An outer membrane protein beta-barrel domain from Bacteroidota poses a mixed chemical problem. Its strands display greasy side chains, while nearby loops and a short helical stretch carry charges. A binder, here a 76-residue minibinder with three helices, must cover this surface without stranding polar groups away from water. All structures and binding outcomes below are predicted, not measured.

Target: MKKFLLSLVALGVFGFAQAQDGGFRIGAHVGLPVGDASDVLSFNFGADVSYLFDVAPGFQAGLASGYSHYLGKDIDMGSVATLEVPDAGLIPIAATGRYQLAPSFFVAADLGYGVFVGDYADGGGFYYQPKVGYSASKFDVHAGYKGISDNGTLGSINLGINFKF

Starting binder: NIFDIIREVKRLEELVDELDPEARERRRRRRRRERREALELMEAAVDVMVDVVADADGIDDPDDLRDFLRRVIAAA

Folding the sequences together gives this model.
């Protein structure tokens, strides 16, 4: 009992003492679909949640999720028709890791699975987002490439800001 | 499935290109305009994000961060 409790306290104290950059984050993002996605989607935006653990000096790992909404395009098929692409919704469930290259600059990646919701709810794919960013005391900002792949790739360039609790 | 829609749109655009000699160029002009408009929105987002961080946290050189993020977006 005491040894287990002491281990939990040590993990909590270690996390607190090491967690200057770990913890809970809530944020928002905007993005620009690129490649094949840009043919059918015009813009994406959404919210982000994540929790990071300090696992070594300058290295954090944890979990990330959120919601991204993609605006569908109207596609001109000549003078007789316009095809309306429905909006897409995406919920990623990912592991996230980040490494501080310098006091405020980091590289990171999210890896996991993205589940489409709404009109495309029968789909999903391998989710990945390599990122670079700047870490300040209350906020992080990042730029990254968000990809979802399954017999094709839905890609976008994203900018995000996260508030650190 | 969004991936099926992407493939179907590509197929239909190729068919239209064979039937209408100007369709490809119209699509290219529209995509250049849409890309320009979207990049302007992304640059505005950079400005807002840098201003929020600078106002709340203080940054030694917010113009350098702004230029860096704008370059990342433009490289896309």
């Amino acid at each position: 009992m005491k040894k287990f409790l002491l281990s939990l306290v040590a993990l909590g104290v270690f996390g607190f003492a090491q967690a200057q950059d770990g913890g809970f984050r809530i944020g928002a993002h905007v993005g620009l679909p690129v490649g094949d996605a840009s043919d059918v989607l015009s813009f994406n935006f959404g919210a982000d949640v994540s929790y990071l653990f300090d696992v070594a000096p300058g290295f954090q790992a944890g979990l990330a999720s959120g919601y991204s909404h993609y605006l569908g395009k109207d596609i001109d098929m000549g003078s007789v028709a316009t095809l309306e692409v429905p909006d897409a919704g995406l919920i990623p469930i990912a592991a996230t890791g980040r490494y501080q290259l310098a006091p405020s600059f980091f590289v990171a990646a999210d890896l996991g699975y993205g589940v489409f919701v709404g009109d495309y709810a029968d789909g999903g794919g391998f989710y990945y987002q390599p990122k670079v960013g700047y870490s300040a005391s209350k906020f992080d900002v990042h730029a990254g490439y968000k990809g979802i792949s399954d017999n094709g790739t839905l890609g976008s360039i994203n900018l995000g800001i996260n508030f650190k609790f | 499935n969004i991936f099926d829609i992407i493939r179907e749109v590509k197929r239909l655009e190729e068919l239209v290109d064979e039937l209408d000699p100007e369709a490809r160029e119209r699509r290219r002009r529209r995509r250049r305009r849409e890309r320009r408009e979207a990049l302007e929105l992304m640059e505005a987002a950079v400005d807002v994000m840098v201003d929020v961080v600078a106002d709340a946290d203080g940054i030694d050189d917010p113009d350098d961060l702004r230029d860096f993020l704008r370059r990342v977006i433009a490289a896309a």

Edits are to the binder and carry forward only when they produce a new lead. The starting design is the first lead.

## Round 1

How is I2V+V72R expected to compare with the current lead?

Result: Likely much impaired. Shortening helix 1's I2 keeps target F116 but loses Y120 and L154. In helix 3, R72 brings charge against target V132 and A143, probably a poor match.

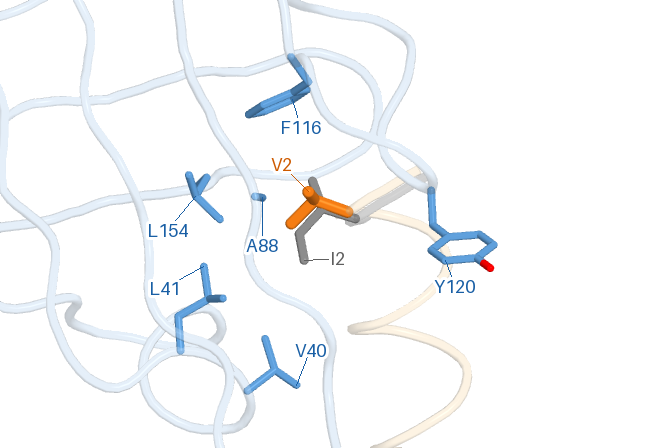
I2V (old side chain gray, new orange) near target F116, Y120 and L154 (blue). In every panel, a dashed line is a polar contact in that particular model; a bond that most other predictions lack is treated as absent in the text.

## Round 2

Does I59A+I73F improve on the current lead?

Result: No, it is a large predicted step backward. Trimming the binder's loop residue I59 forfeits target Y134. F73 adds target I157 to L159, but helix 2 loses several hydrophobic contacts, perhaps displaced by the ring.

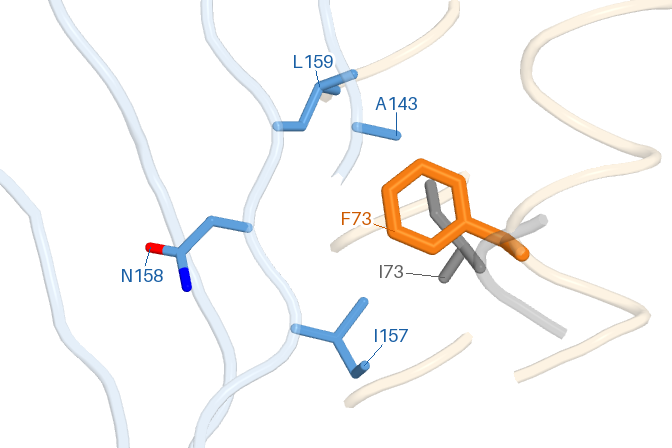
I73F beside target I157 and L159.

## Round 3

Is N1I+I5V+M42W+M49Y beneficial?

Result: No, it is predicted to be very detrimental, and the binder cannot be placed reliably. Helix 2's methionines had covered target V30–L32 and L159–I161. Rigid rings may fit there poorly, though the two N-terminal edits could also contribute.

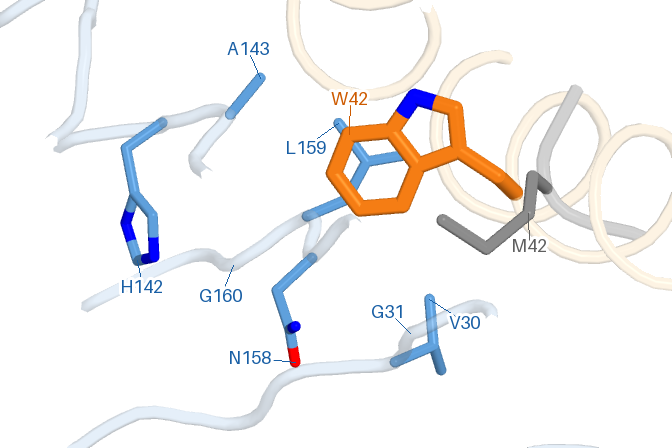
M42W, overlaid on the earlier pose, near target V30, G31 and L159.

## Round 4

Where does N1S+F3I+K10R+V52F rank against the current lead?

Result: Above it in predicted binding, becoming the new lead. S1 meets target F116 and hydrogen-bonds through its backbone to D122. I3 keeps target F116 and I148 while releasing T153 and L154, and R10 preserves the salt bridge to target D36. F52 offers target F139 and I161 a larger hydrophobic face than valine did. No edit can be credited alone.

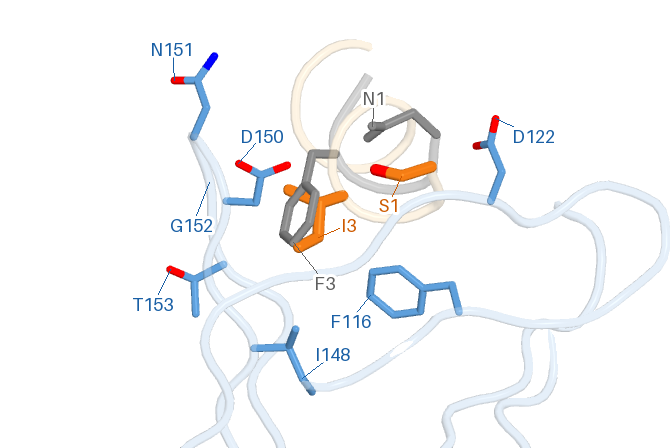
F3I and N1S near target F116, D122 and I148.

## Round 5

Would one expect I3M+L69R to bind less well than the current lead?

Result: Yes, far weaker binding is expected. Flexible M3 loses target I148, S149 and D150. L69 only grazed target V141 and A143, and R69 finds no lasting partner, possibly leaving charge near greasy strands.

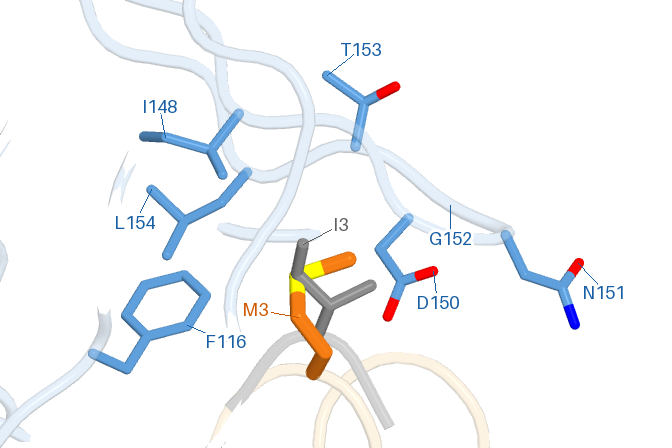
I3M near target F116, I148 and T153.

## Round 6

What is the expected outcome of I2P+L41P?

Result: Likely improved, so this becomes the current lead. P2 keeps target A88 and F116, trading target L41 for A121. Proline often suits a helix's first turn, which may help. The binder's own L41 only brushed target F43, and P41 has no stable contact. Proline usually strains a helix's middle, so the gain is not fully explained.

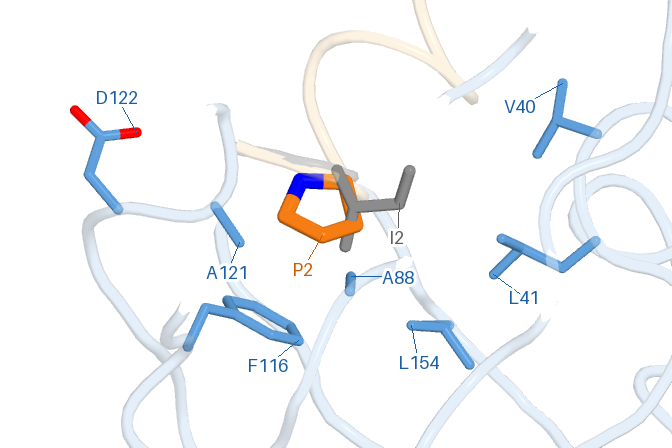
I2P near target A88, F116 and A121.

## Round 7

Is V9Y+R31Q+F68L+L69V an improvement?

Result: No, it is a major predicted setback. Y9 extends beyond target V40 to D39 and I75. However, neutral Q31 replaces salt bridges to target D36 and D39 with a hydrogen bond to D39. Helix 3's smaller L68 loses target V132, and V69 has no regular partner.

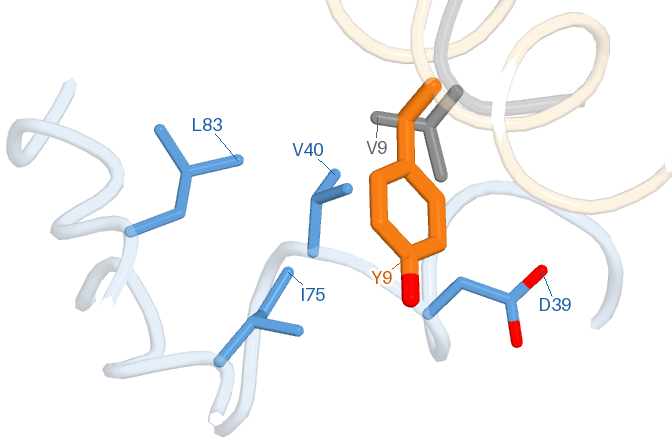
V9Y near target D39, V40 and I75.

## Round 8

Does P2V+M42L+V53L+L65V help engage the target?

Result: No, it is predicted to do considerable harm. V2 exchanges target A121 for L41, L53 keeps its partners, and V65 loses target F105. L42 retains only target L32, dropping V30, G31 and L159, which suggests methionine's reach matters.

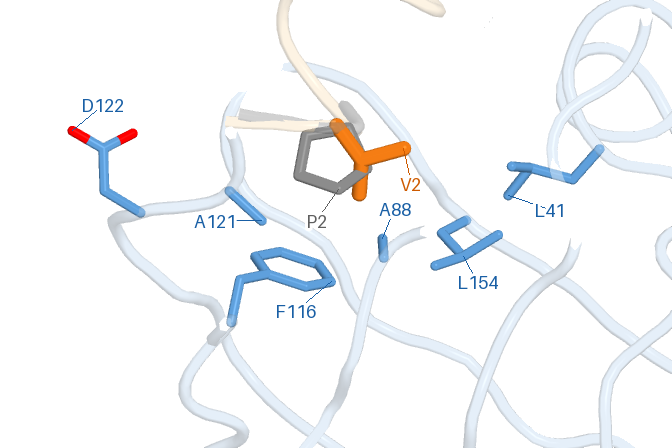
P2V near target L41, A88 and F116.

## Round 9

How should R31H+E34I be ranked?

Result: Far below the current lead in predicted binding. H31 hydrogen-bonds to target G35 and D39 but forms no salt bridges. I34 touches target S38 instead of pairing with K73. Helix 2 thus loses charge pairing, plausibly a real cost at this polar patch.

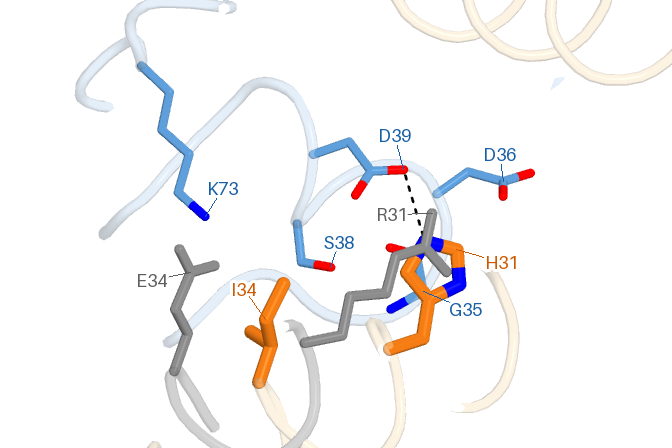
R31H and E34I near target D36, D39 and K73.

## Round 10

Should R27E+E34M+M49I+L65I weaken binding?

Result: Yes, much weaker binding is anticipated. E27 gains a hydrogen bond to target D76's backbone, but M34 touches target K73 without balancing its charge. Branched I49 keeps target V141 while losing L159–I161, and I65 leaves target F105 and Y134.

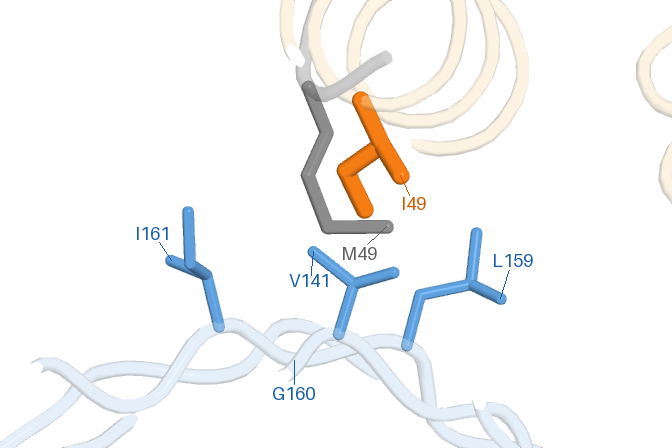
M49I near target V141, L159 and I161.

## Round 11

How is E13A+R31H+F52K+L65V expected to fare?

Result: Likely severely impaired. A13 removes an acid near target D39, and V65 holds its partners. Yet H31 again lacks salt bridges, and K52 abandons target F139 and I161, hydrophobic residues that presumably offer lysine's charge little.

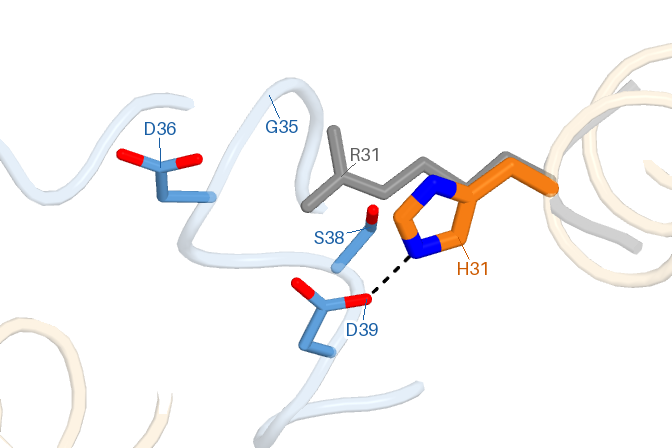
R31H near target D36 and D39.

## Round 12

Does P2I+I3Y+R31H+A56E improve on the current lead?

Result: No, it is a predicted step backward. I2 trades target A88 and A121 for L41, Y120 and L154. Y3 hydrogen-bonds to target I148's backbone, and E56 preserves a backbone bond to target K138. H31 once more forgoes both salt bridges, though the milder decline suggests it does not alone explain rounds 9 and 11.

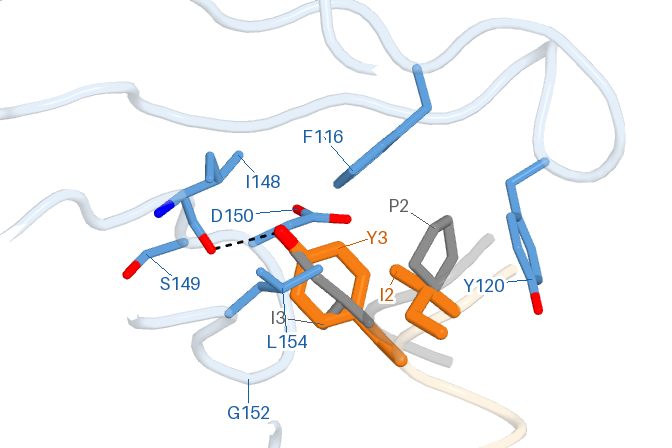
I3Y and P2I near target F116, Y120 and I148.

## Round 13

Can F52I+L65E be considered beneficial?

Result: No, it is predicted to be strongly detrimental. I52 keeps target I161 but loses F139. E65 leaves target Y134 and only skims F105, probably because a carboxylate suits these aromatic faces poorly.

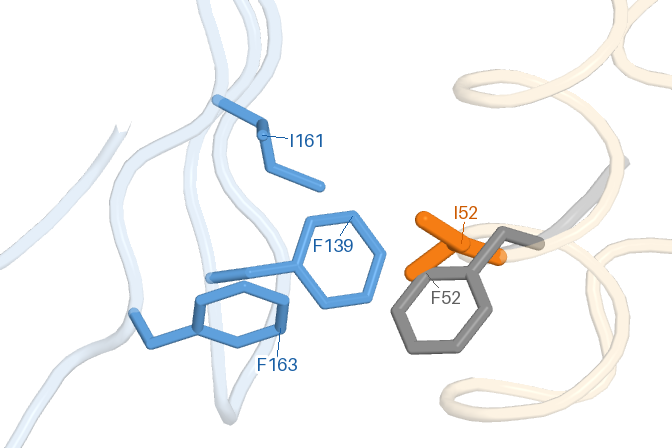
F52I near target F139 and I161.

## Round 14

Where does R30K+R31K+A45I+D57S rank?

Result: Far below the current lead, by prediction. Despite conserving charge, K30 loses target D39 and K31 loses D36. I45 settles against target V30. S57 hydrogen-bonds to target Y134, surrendering aspartate's bonds to the S137–F139 backbone, which may anchor the end of helix 2.

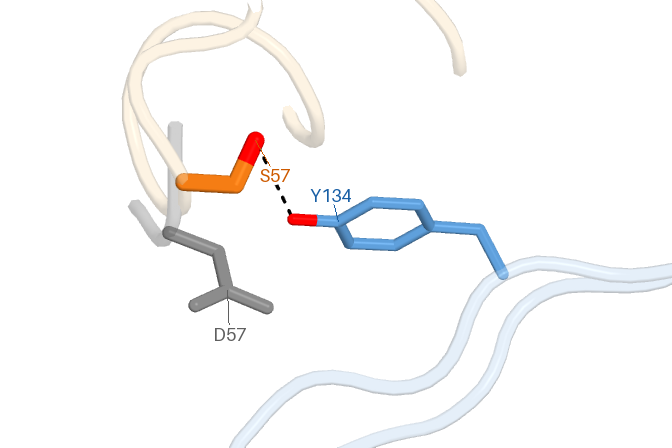
D57S near target Y134, with the old binder overlaid on the new pose.

## Round 15

Would one anticipate weaker binding from E13A+D61A?

Result: Yes, weaker binding is anticipated. Removing E13 should ease repulsion from target D39, and loop position 61 has no stable contact either way. Yet the binder shifts, breaking its R30 bridge to target D39 and its R31 bridge to target D36. The edited residues' contacts do not explain why.

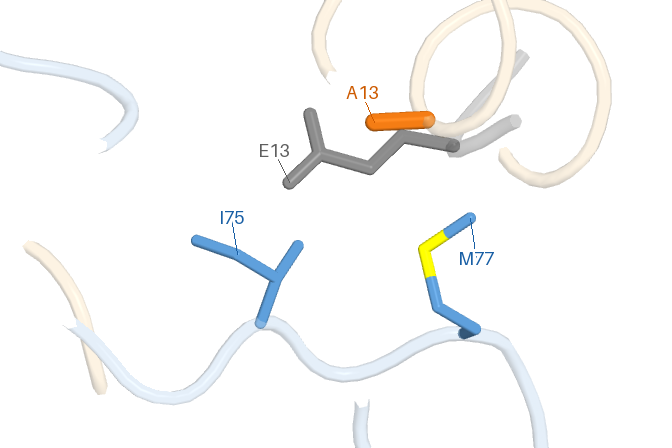
E13A near target I75 and M77, with the old binder overlaid on the new pose.

## Round 16

What is expected of V9K+L12E+A38S+L69M?

Result: Likely greatly impaired. K9 leaves target V40 for D76's backbone, E12 only grazes target M77, and polar S38 loosens contact with target L32. M69 gains target V141 and H142, apparently too little compensation for the hydrophobic contacts lost.

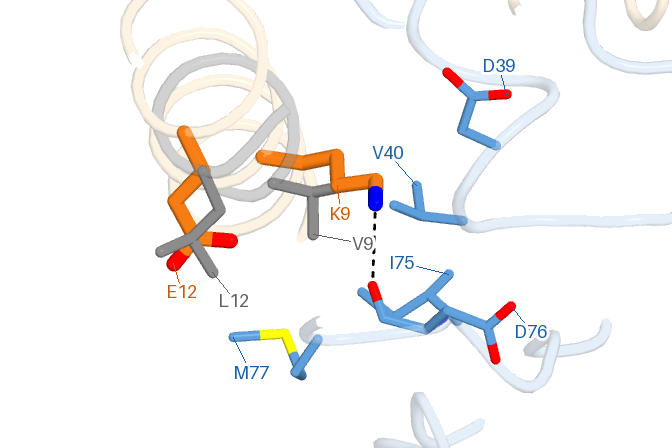
V9K and L12E near target V40, D76 and M77.

## Round 17

Is V46A+L65V an improvement?

Result: No, it is a predicted step backward. A46 still meets target L159, and V65 meets target F105 and Y134. Smaller side chains probably fill these spaces less completely, and the binder's M49 and I73 lose target V141 and I157, respectively.

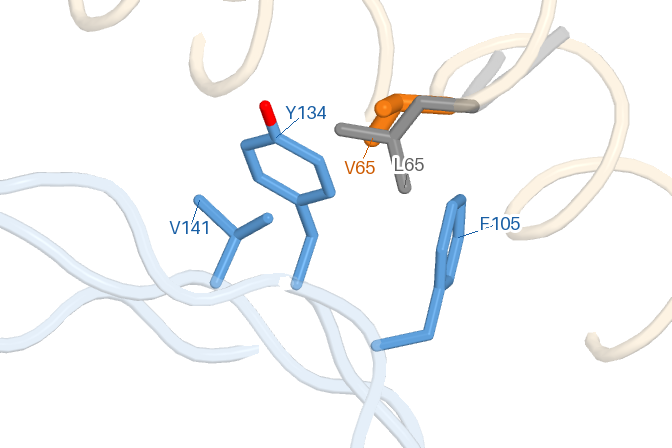
L65V near target F105 and Y134.

## What the target asks for

The best design is the round 6 lead, carrying N1S+I2P+F3I+K10R+L41P+V52F. It is predicted to bind far better than the start, with a confidently modelled interface.

Final binder: SPIDIIREVRRLEELVDELDPEARERRRRRRRRERREALEPMEAAVDVMVDFVADADGIDDPDDLRDFLRRVIAAA

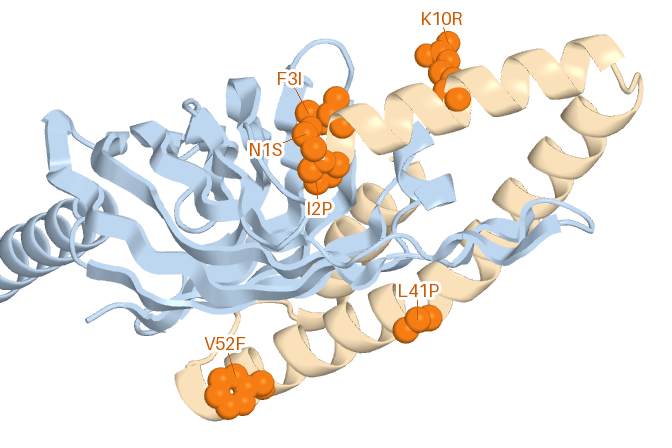
The final complex, with the target pale blue, the binder pale orange and changed side chains as orange spheres.

Since edits always came in groups, preferences at single positions are inferences. Along the strands, the predictions favor well-fitted hydrophobic side chains: methionines at binder positions 42 and 49 across target L159, phenylalanine at 52 against target F139 and I161, and leucine at 65 against target F105 and Y134. In helix 1, they favor P2 and I3 beside target F116, and V9 against target V40.

At the polar patches, they favor arginines at binder positions 10, 30 and 31 facing target D36 and D39, glutamate at 34 for target K73, and aspartate at 57 for the target's S137–F139 backbone. They disfavor charges against the greasy strands, shrinking hydrophobic contact residues such as V46, I59 and L65, replacing either methionine with a branched or aromatic side chain, and trading salt bridges for neutral contacts.